# Minibinder variants against an RpiR family transcriptional regulator

Target sequence: MRLESLVNQNYDNLNENDKIIIKQILICQREYRNFSCEKIANECNVSRATLLRLCRKIGLDSFSDLKYLLKNNQLEFVNNDNNFHDVCENYRLLMNELQKISFQDICKIIYDAETIYIYGTGNEQKSLAQEIKRIFLSVGKCVIDLFDIGEIEFMRESFQKNDLFIIISLSGETKAGIEIAKFINNHIHTISLTRLDNNTIATLCEYNLYVETQKLDTLQAISYEVVGAFYALLDLLHMNYIEYRRRKE

Starting binder: MSEAEEDELRAQFLIRRGRRVAEIAIDVAENPPKRLRQAEQLAAILADSLDLYLRLLDGMDQPDFDLVGVIRILVEVLRAMQRRIRRLRRERR

Predicted structure:
Amino acid sequence: MRLESLVNQNYDNLNENDKIIIKQILICQREYRNFSCEKIANECNVSRATLLRLCRKIGLDSFSDLKYLLKNNQLEFVNNDNNFHDVCENYRLLMNELQKISFQDICKIIYDAETIYIYGTGNEQKSLAQEIKRIFLSVGKCVIDLFDIGEIEFMRESFQKNDLFIIISLSGETKAGIEIAKFINNHIHTISLTRLDNNTIATLCEYNLYVETQKLDTLQAISYEVVGAFYALLDLLHMNYIEYRRRKE
Amino acid sequence: MSEAEEDELRAQFLIRRGRRVAEIAIDVAENPPKRLRQAEQLAAILADSLDLYLRLLDGMDQPDFDLVGVIRILVEVLRAMQRRIRRLRRERR
């Protein structure tokens, strides 16, 4: 997969500044192929963190992926026998990581909330939102799934300080998710659900849940992400909430 | 697949993951968390990763240069994060 294709597939995630940076990298691919992350960032007049976030916006997992792409003019996505192994190892690490999460504070916020609002930034995130809705409706919580900023604007006057808003974004860098996180800040309790990153949406939210995922590339589609990790997290959150509620009641 | 081949594949996966974790750490160093809870959470995640990579390095017959680099970055960032966490705790008082 070439850099131009990644940019085109993720165009809606790019702001105007992102497009300027990408254009410069595209023009200077041969020169930049030998540069460090810091040197490329300096050439584009941005921080390393800004460059790393841009990589995530276009579906790269790391700067190393960008550098490999610049050196080889493409990523090898489809013919990697390690994809199956990597997914299995990701799940092994996931279970160890999830066991260490303390859900106590999040369960308290869910328990105290009269209404839980949810926003997912894309199709996979909308599926996760439906699972959260199913789980918490089953234990008597009021859950409202919101589709865009317009609906959120209408609902904002109904927010109570102890209510909860969950934002689901795999990259944590989607434009709509960032706008919503800024709009609802200080009006309601917030939880971000993202991949593990020092991402913008997580920074804007009061509480953060992180799950590392494994991306699969195909000849036709790039950024298909194995999101089973998020469903495993939701299972554990559900179990912890049932126990939390039992102890309170 | 032999046990040795499986161990090698796992080590390769962990090293690739480690490069990504190191980039997260660099981002944290350049954009430090402003809130105590977020700083403590990211520090805990990075510390768990460091422990994993130290154990991986200890189990290797020959040190992997990239893995040593990942470990050095994590150590430096975690030291900086511990100082920041102590500052944030004082400010909350």
């Amino acid at each position: 997969m070439r850099l131009e294709s990644l940019v085109n597939q993720n165009y809606d995630n790019l702001n105007e500044n992102d497009k300027i940076i990408i254009k410069q990298i595209l023009i200077c691919q041969r020169e930049y192929r030998n540069f460090s992350c810091e040197k490329i960032a300096n050439e584009c007049n941005v921080s390393r963190a800004t460059l790393l976030r841009l990589c995530r916006k276009i579906g790269l997992d790391s700067f190393s992926d960008l550098k490999y792409l610049l050196k080889n003019n493409q990523l090898e996505f489809v013919n990697n026998d390690n994809n199956f192994h990597d997914v299995c190892e990701n799940y092994r690490l996931l279970m160890n990581e999830l066991q260490k999460i303390s859900f106590q504070d999040i369960c308290k916020i869910i328990y105290d909330a009269e209404t839980i609002y949810i926003y997912g930034t894309g199709n996979e995130q909308k599926s996760l939102a439906q699972e959260i809705k199913r789980i918490f409706l089953s234990v008597g919580k009021c859950v409202i799934d919101l589709f865009d900023i317009g609906e959120i604007e209408f609902m904002r006057e109904s927010f109570q300080k102890n209510d909860l808003f969950i934002i689901i974004s795999l990259s944590g860098e989607t434009k709509a998710g960032i706008e919503i996180a800024k709009f609802i800040n200080n009006h309601i309790h917030t939880i971000s659900l993202t991949r593990l990153d020092n991402n913008t949406i997580a920074t804007l939210c009061e509480y953060n849940l992180y799950v590392e995922t494994q991306k699969l590339d195909t000849l036709q589609a790039i950024s298909y992400e194995v999101v089973g990790a998020f469903y495993a997290l939701l299972d554990l959150l559900h179990m912890n909430y049932i126990e939390y509620r039992r102890r309170k009641e | 697949m032999s046990e040795a081949e499986e161990d090698e594949l796992r080590a390769q996966f962990l090293i690739r993951r480690g490069r990504r974790v190191a980039e997260i750490a660099i981002d944290v160093a350049e954009n430090p968390p402003k809130r105590l809870r977020q700083a403590e959470q990211l520090a805990a995640i990075l510390a768990d990763s460091l422990d994993l990579y130290l154990r991986l390095l200890d189990g290797m017959d020959q040190p992997d240069f990239d893995l040593v680099g990942v470990i050095r970055i994590l150590v430096e960032v975690l030291r900086a994060m511990q100082r920041r966490i102590r500052r944030l705790r004082r400010e909350r008082r």

Every structure and binding outcome described here is a computational prediction, not a measurement.

## 1. N31R and L52R

Predicted affinity with N31R and L52R: an improvement over the starting design. In the loop after binder helix 1, Arg31 keeps the backbone hydrogen bond to target Asn198, adds another, and rests against Ala49 and the like-charged Arg53. On helix 2, Leu52 only grazes target Leu93, whereas Arg52 lies against it and forms a salt bridge with Glu97. Either longer side chain could explain the gain, and both carry forward.

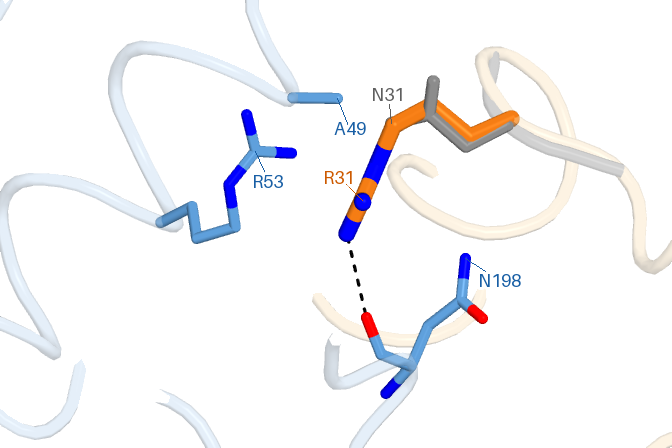
N31R, with the old side chain in gray, the new one in orange, and target Ala49, Arg53 and Asn198 in blue. Throughout, dashed lines are the polar contacts of just the one model drawn; the text follows the consensus of the predictions, so the two can differ.

## 2. R17K and L42W

Given R17K and L42W, the binder is expected to bind about as well as the running best. On helix 1, Lys17 trades arginine's hydrogen bond to target Asn90 for a salt bridge with Glu212. On helix 2, Trp42 leaves leucine's partner, target Tyr210, for the Leu196–Asn198 loop. Gains and losses may cancel, and neither mutation is kept.

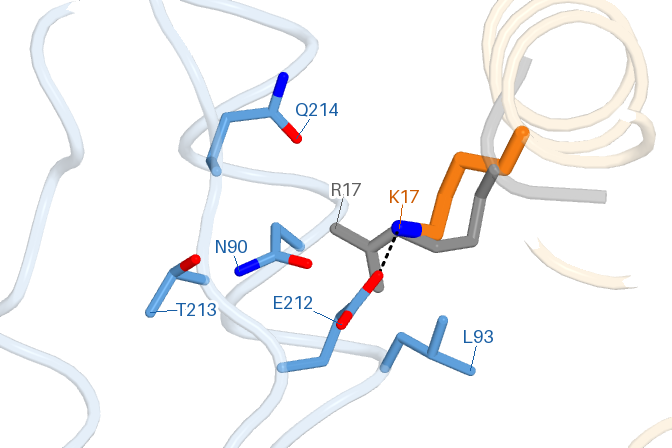
R17K near target Asn90, Glu212 and Gln214.

## 3. E23H, V28Y and Q41L

For the E23H, V28Y and Q41L variant, predicted affinity falls sharply. His23 loses glutamate's contacts with target Leu52, Ser62 and Phe63, including a hydrogen bond to the Phe63 backbone. Leu41 still touches target Tyr210 but lacks the amide that bonds to the Asn208 backbone. Tyr28 adds a bond to the target's Asp197 backbone, and the binder shifts position. The lost polar anchors are plausible causes, and the variant is dropped.

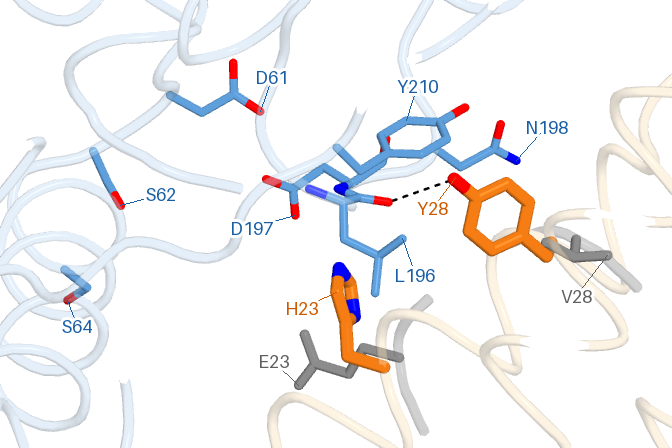
E23H and V28Y near target Ser62, Asp197 and Asn198.

## 4. L9F and R52P

L9F and R52P on the binder: predicted binding down against the running best. Phe9 extends leucine's contact with target His85 to Asn82, Asp86 and Glu89. Pro52 gives up target Leu93 and the Glu97 salt bridge, and proline may also distort helix 2. Those costs could mask any benefit from the larger ring. Neither mutation is retained.

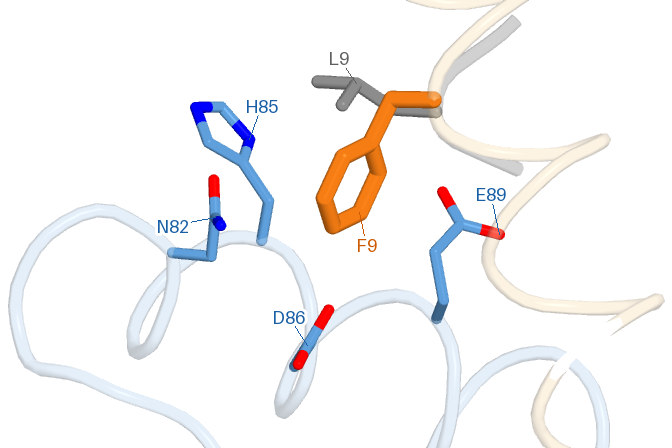
L9F beside target Asn82, His85, Asp86 and Glu89.

## 5. R20H, I24R and D27Y

Together, R20H, I24R and D27Y are predicted to disfavor complex formation strongly. In the running best, these helix 1 positions all face the target: Arg20 pairs with Glu212 and bonds to the Asp61 and Leu196 backbones, Ile24 lies against Leu196 and Asp197, and Asp27 engages Arg56 and Asn198. The variant cannot be placed reliably on the target, so its contacts are unknown and no single mutation can be blamed. It is set aside.

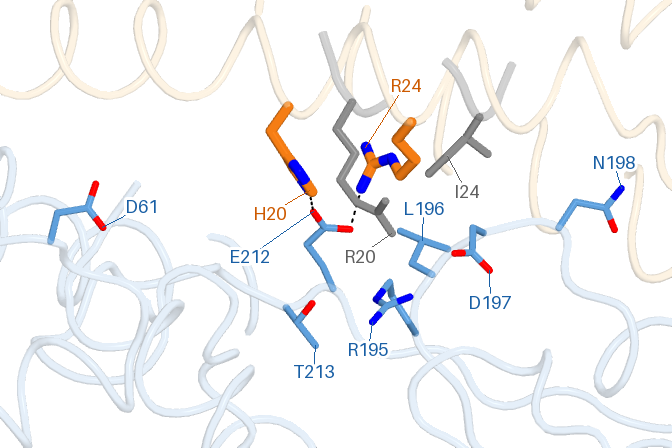
R20H and I24R with target Asp61, Leu196, Asp197 and Glu212.

## 6. F13L and I45M

Predicted affinity with F13L and I45M: a large decline from the running best. Phe13 spans target Asp86, Glu89 and Asn90, while the smaller Leu13 loses Asp86 and picks up Leu93. Met45 meets the same target residues as isoleucine, Leu196 and Tyr210. A broad ring and a less flexible side chain may fit better, but the contacts hardly explain so large a drop. Both original residues stay.

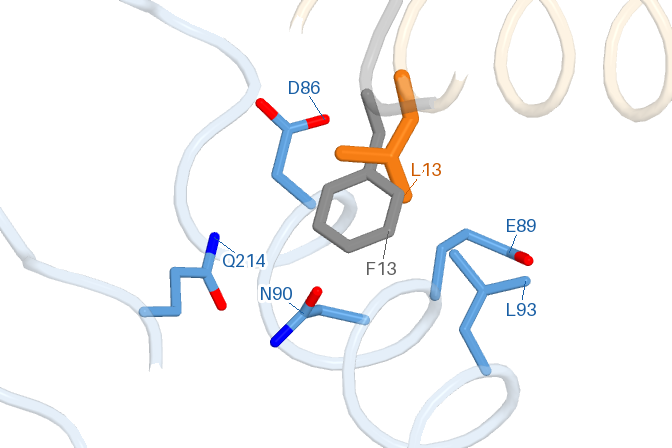
F13L against target Asp86, Glu89, Asn90 and Leu93.

## 7. E30R, R31N and Q41E

If the binder is given E30R, R31N and Q41E, it is expected to bind much worse. Glu30 forms a salt bridge with target Arg48 and bonds to the Arg48 and Ala49 backbones. Arg30 holds none of this, as charge repulsion would suggest. Restoring Asn31 removes contact with target Ala49 and Arg53, Glu41 cannot donate glutamine's hydrogen bond to Asn208, and the binder settles differently. The running best stands.

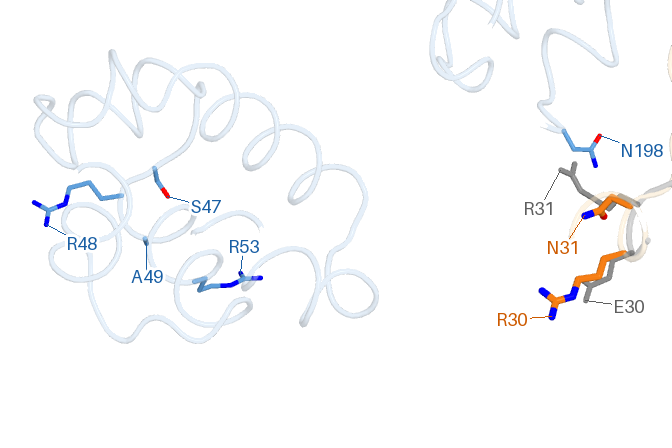
R31N and E30R near target Arg48, Ala49, Arg53 and Asn198.

## 8. L9I, E30D and R37P

For the L9I, E30D and R37P variant, modelled affinity declines. Ile9 touches target His85 just as leucine does. Asp30 keeps the negative charge but makes no lasting contact, suggesting that reaching target Arg48 also takes glutamate's length. Pro37, on helix 2, loses arginine's hydrogen bonds to target Glu206 and Tyr207. Either loss could matter, and nothing carries forward.

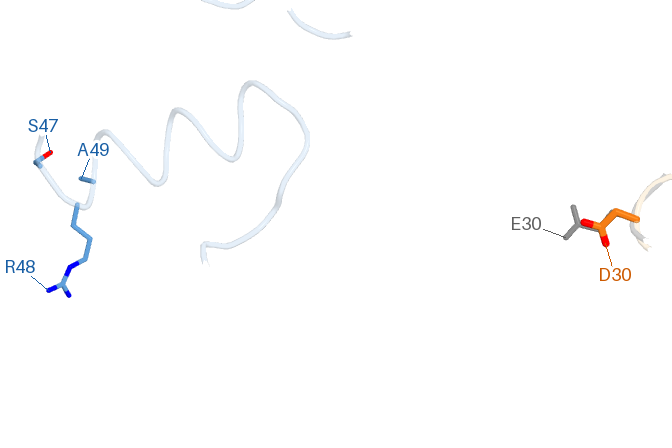
E30D beside target Ser47, Arg48 and Ala49.

## 9. R17K and L46F

R17K and L46F on the binder: predicted binding roughly level with the running best. This time Lys17 keeps the hydrogen bond to target Asn90, pairs with Glu212, and bonds to Gln214 and the Thr213 backbone. Binder position 46 stays off the target as either leucine or phenylalanine. The extra polar contacts bring no evident net gain, and neither mutation is adopted.

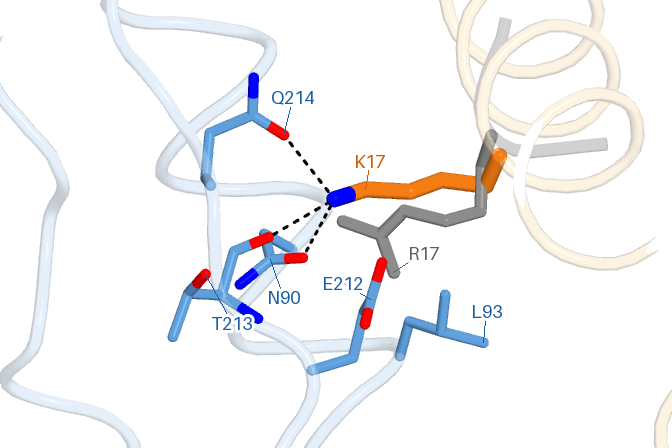
R17K among target Asn90, Glu212, Thr213 and Gln214.

## 10. E23D and Q41R

The pair E23D and Q41R is predicted to disfavor complex formation by a wide margin. Asp23 keeps target Leu52, Ser62 and the Phe63 backbone bond, but no longer nestles against Phe63. Arg41 touches target Ile101 and Tyr210 while losing the Asn208 bond. Glutamate's reach and glutamine's amide may both count, though these modest changes only partly explain the fall. The pair is discarded.

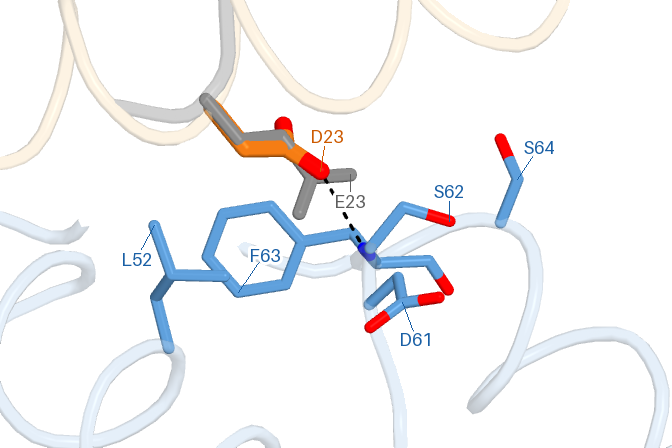
E23D near target Leu52, Ser62 and Phe63.

## 11. V21R, L42W and D66E

Predicted affinity with V21R, L42W and D66E: an improvement over the running best. Val21 makes no lasting target contact, but Arg21 reaches from helix 1 to form salt bridges with Glu97 and Glu212 and lie along Leu196. Trp42 now covers target Leu196–Asn198 while retaining Tyr210. Nearby, binder Gln38 gains bonds to the target backbone at Ala202, Thr203 and Cys205. Position 66, on helix 3, remains out of contact.

Since L42W brings no net gain in variant 2, Arg21 is a plausible contributor, but it is not tested alone. All three mutations carry forward.

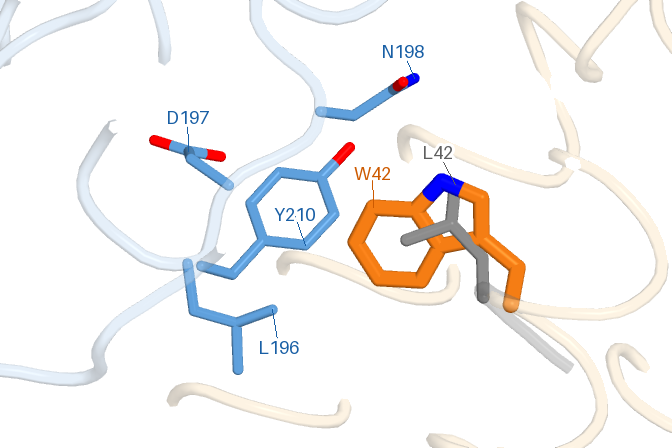
L42W against target Leu196, Asp197, Asn198 and Tyr210.

## 12. R17K and R35L

Given R17K and R35L, the binder is predicted to bind better than the running best. Lys17 preserves arginine's links to target Asn90 and Glu212 and adds Leu93, Thr213 and Gln214, while binder Arg20 loses its Glu212 salt bridge. Loop position 35 only brushes the target near Cys205 and Glu206, before and after. The earlier R17K variants come out level, so the gain may depend on Leu35 or on the mutations from variant 11. Both changes are kept.

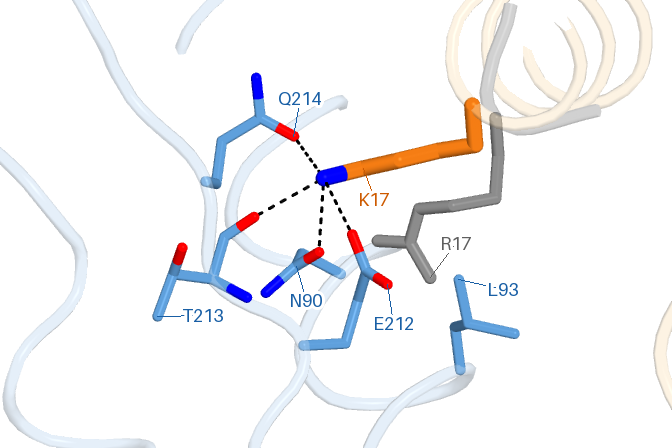
R17K with target Asn90, Leu93, Glu212, Thr213 and Gln214.

## 13. Q38T and Q41M

For the Q38T and Q41M variant, computed affinity declines. Gln38 bonds to target Asn208 and the backbones of Ala202, Thr203 and Cys205, whereas the shorter Thr38 merely skims Asn208. Met41 keeps target Tyr210 but loses the Asn208 backbone bond. Long, amide-tipped side chains appear to suit this exposed target backbone, and both glutamines stay.

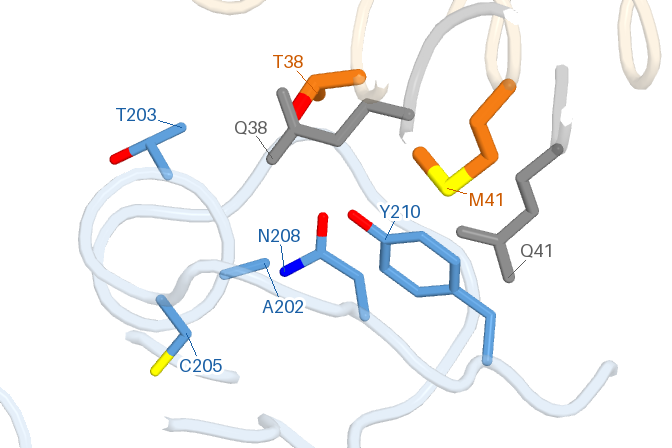
Q38T and Q41M near target Thr203, Cys205, Asn208 and Tyr210.

## 14. K17W and D48T

K17W and D48T on the binder: predicted binding down against the running best. Trp17 touches the same target residues as lysine, but a hydrogen bond replaces the Glu212 salt bridge, and the bonds to Asn90, Thr213 and Gln214 disappear. On helix 2, Thr48 still touches target Lys100 but cannot pair with its charge as aspartate does. The binder also moves. Lost charge pairing is a plausible cause, and neither mutation is kept.

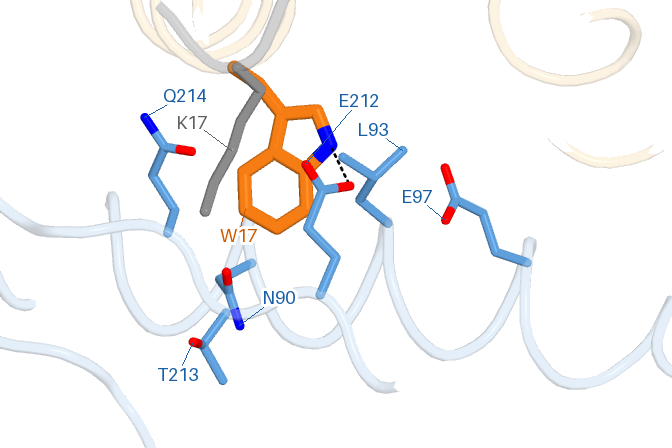
K17W, with the old binder overlaid on the new pose, near target Asn90, Glu212 and Gln214.

## The resulting design

Variant 12 is the best overall, carrying R17K, V21R, N31R, R35L, L42W, L52R and D66E. It is predicted to bind far better than the starting design, and its interface is modelled with confidence.

Final binder: MSEAEEDELRAQFLIRKGRRRAEIAIDVAERPPKLLRQAEQWAAILADSLDRYLRLLDGMDQPDFELVGVIRILVEVLRAMQRRIRRLRRERR

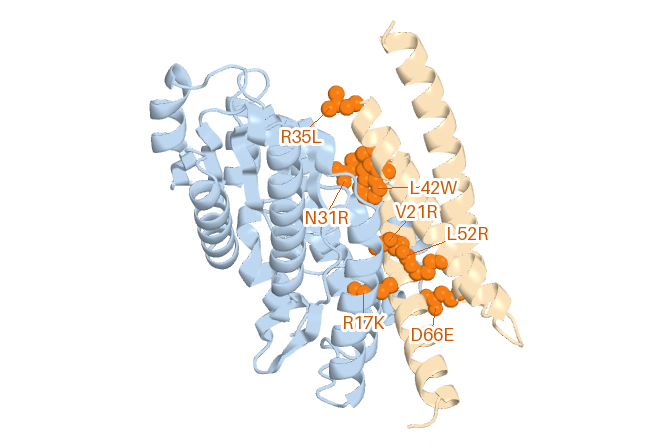
The whole final complex, with the target in pale blue, the binder in pale orange, and side chains that differ from the start as orange spheres.

## What the predictions favor

Every variant combines mutations, so preferences at single positions are inferences.

The predictions favor long, positive binder side chains facing target Glu97 and Glu212: Lys17, Arg21 and Arg52. They favor negative ones facing target Arg48 and Lys100, namely Glu30 and Asp48. Target backbone is best met by binder Glu23 at Phe63, Arg31 at Asn198, Arg37 at Glu206, and Gln38 and Gln41 along Ala202–Asn208.

Binder Ile24, Trp42 and Ile45 supply nonpolar cover around target Leu196 and Tyr210, and the ring of binder Phe13 spans the target helix from Asp86 to Leu93.

The predictions argue against shortening binder Glu23, Glu30 or Gln38, reversing the charge at position 30, putting proline at 37 or 52, and changing positions 20, 24 and 27 together. Every variant that replaces Gln41 also fares worse in the models, even when the new residue keeps its contact with target Tyr210.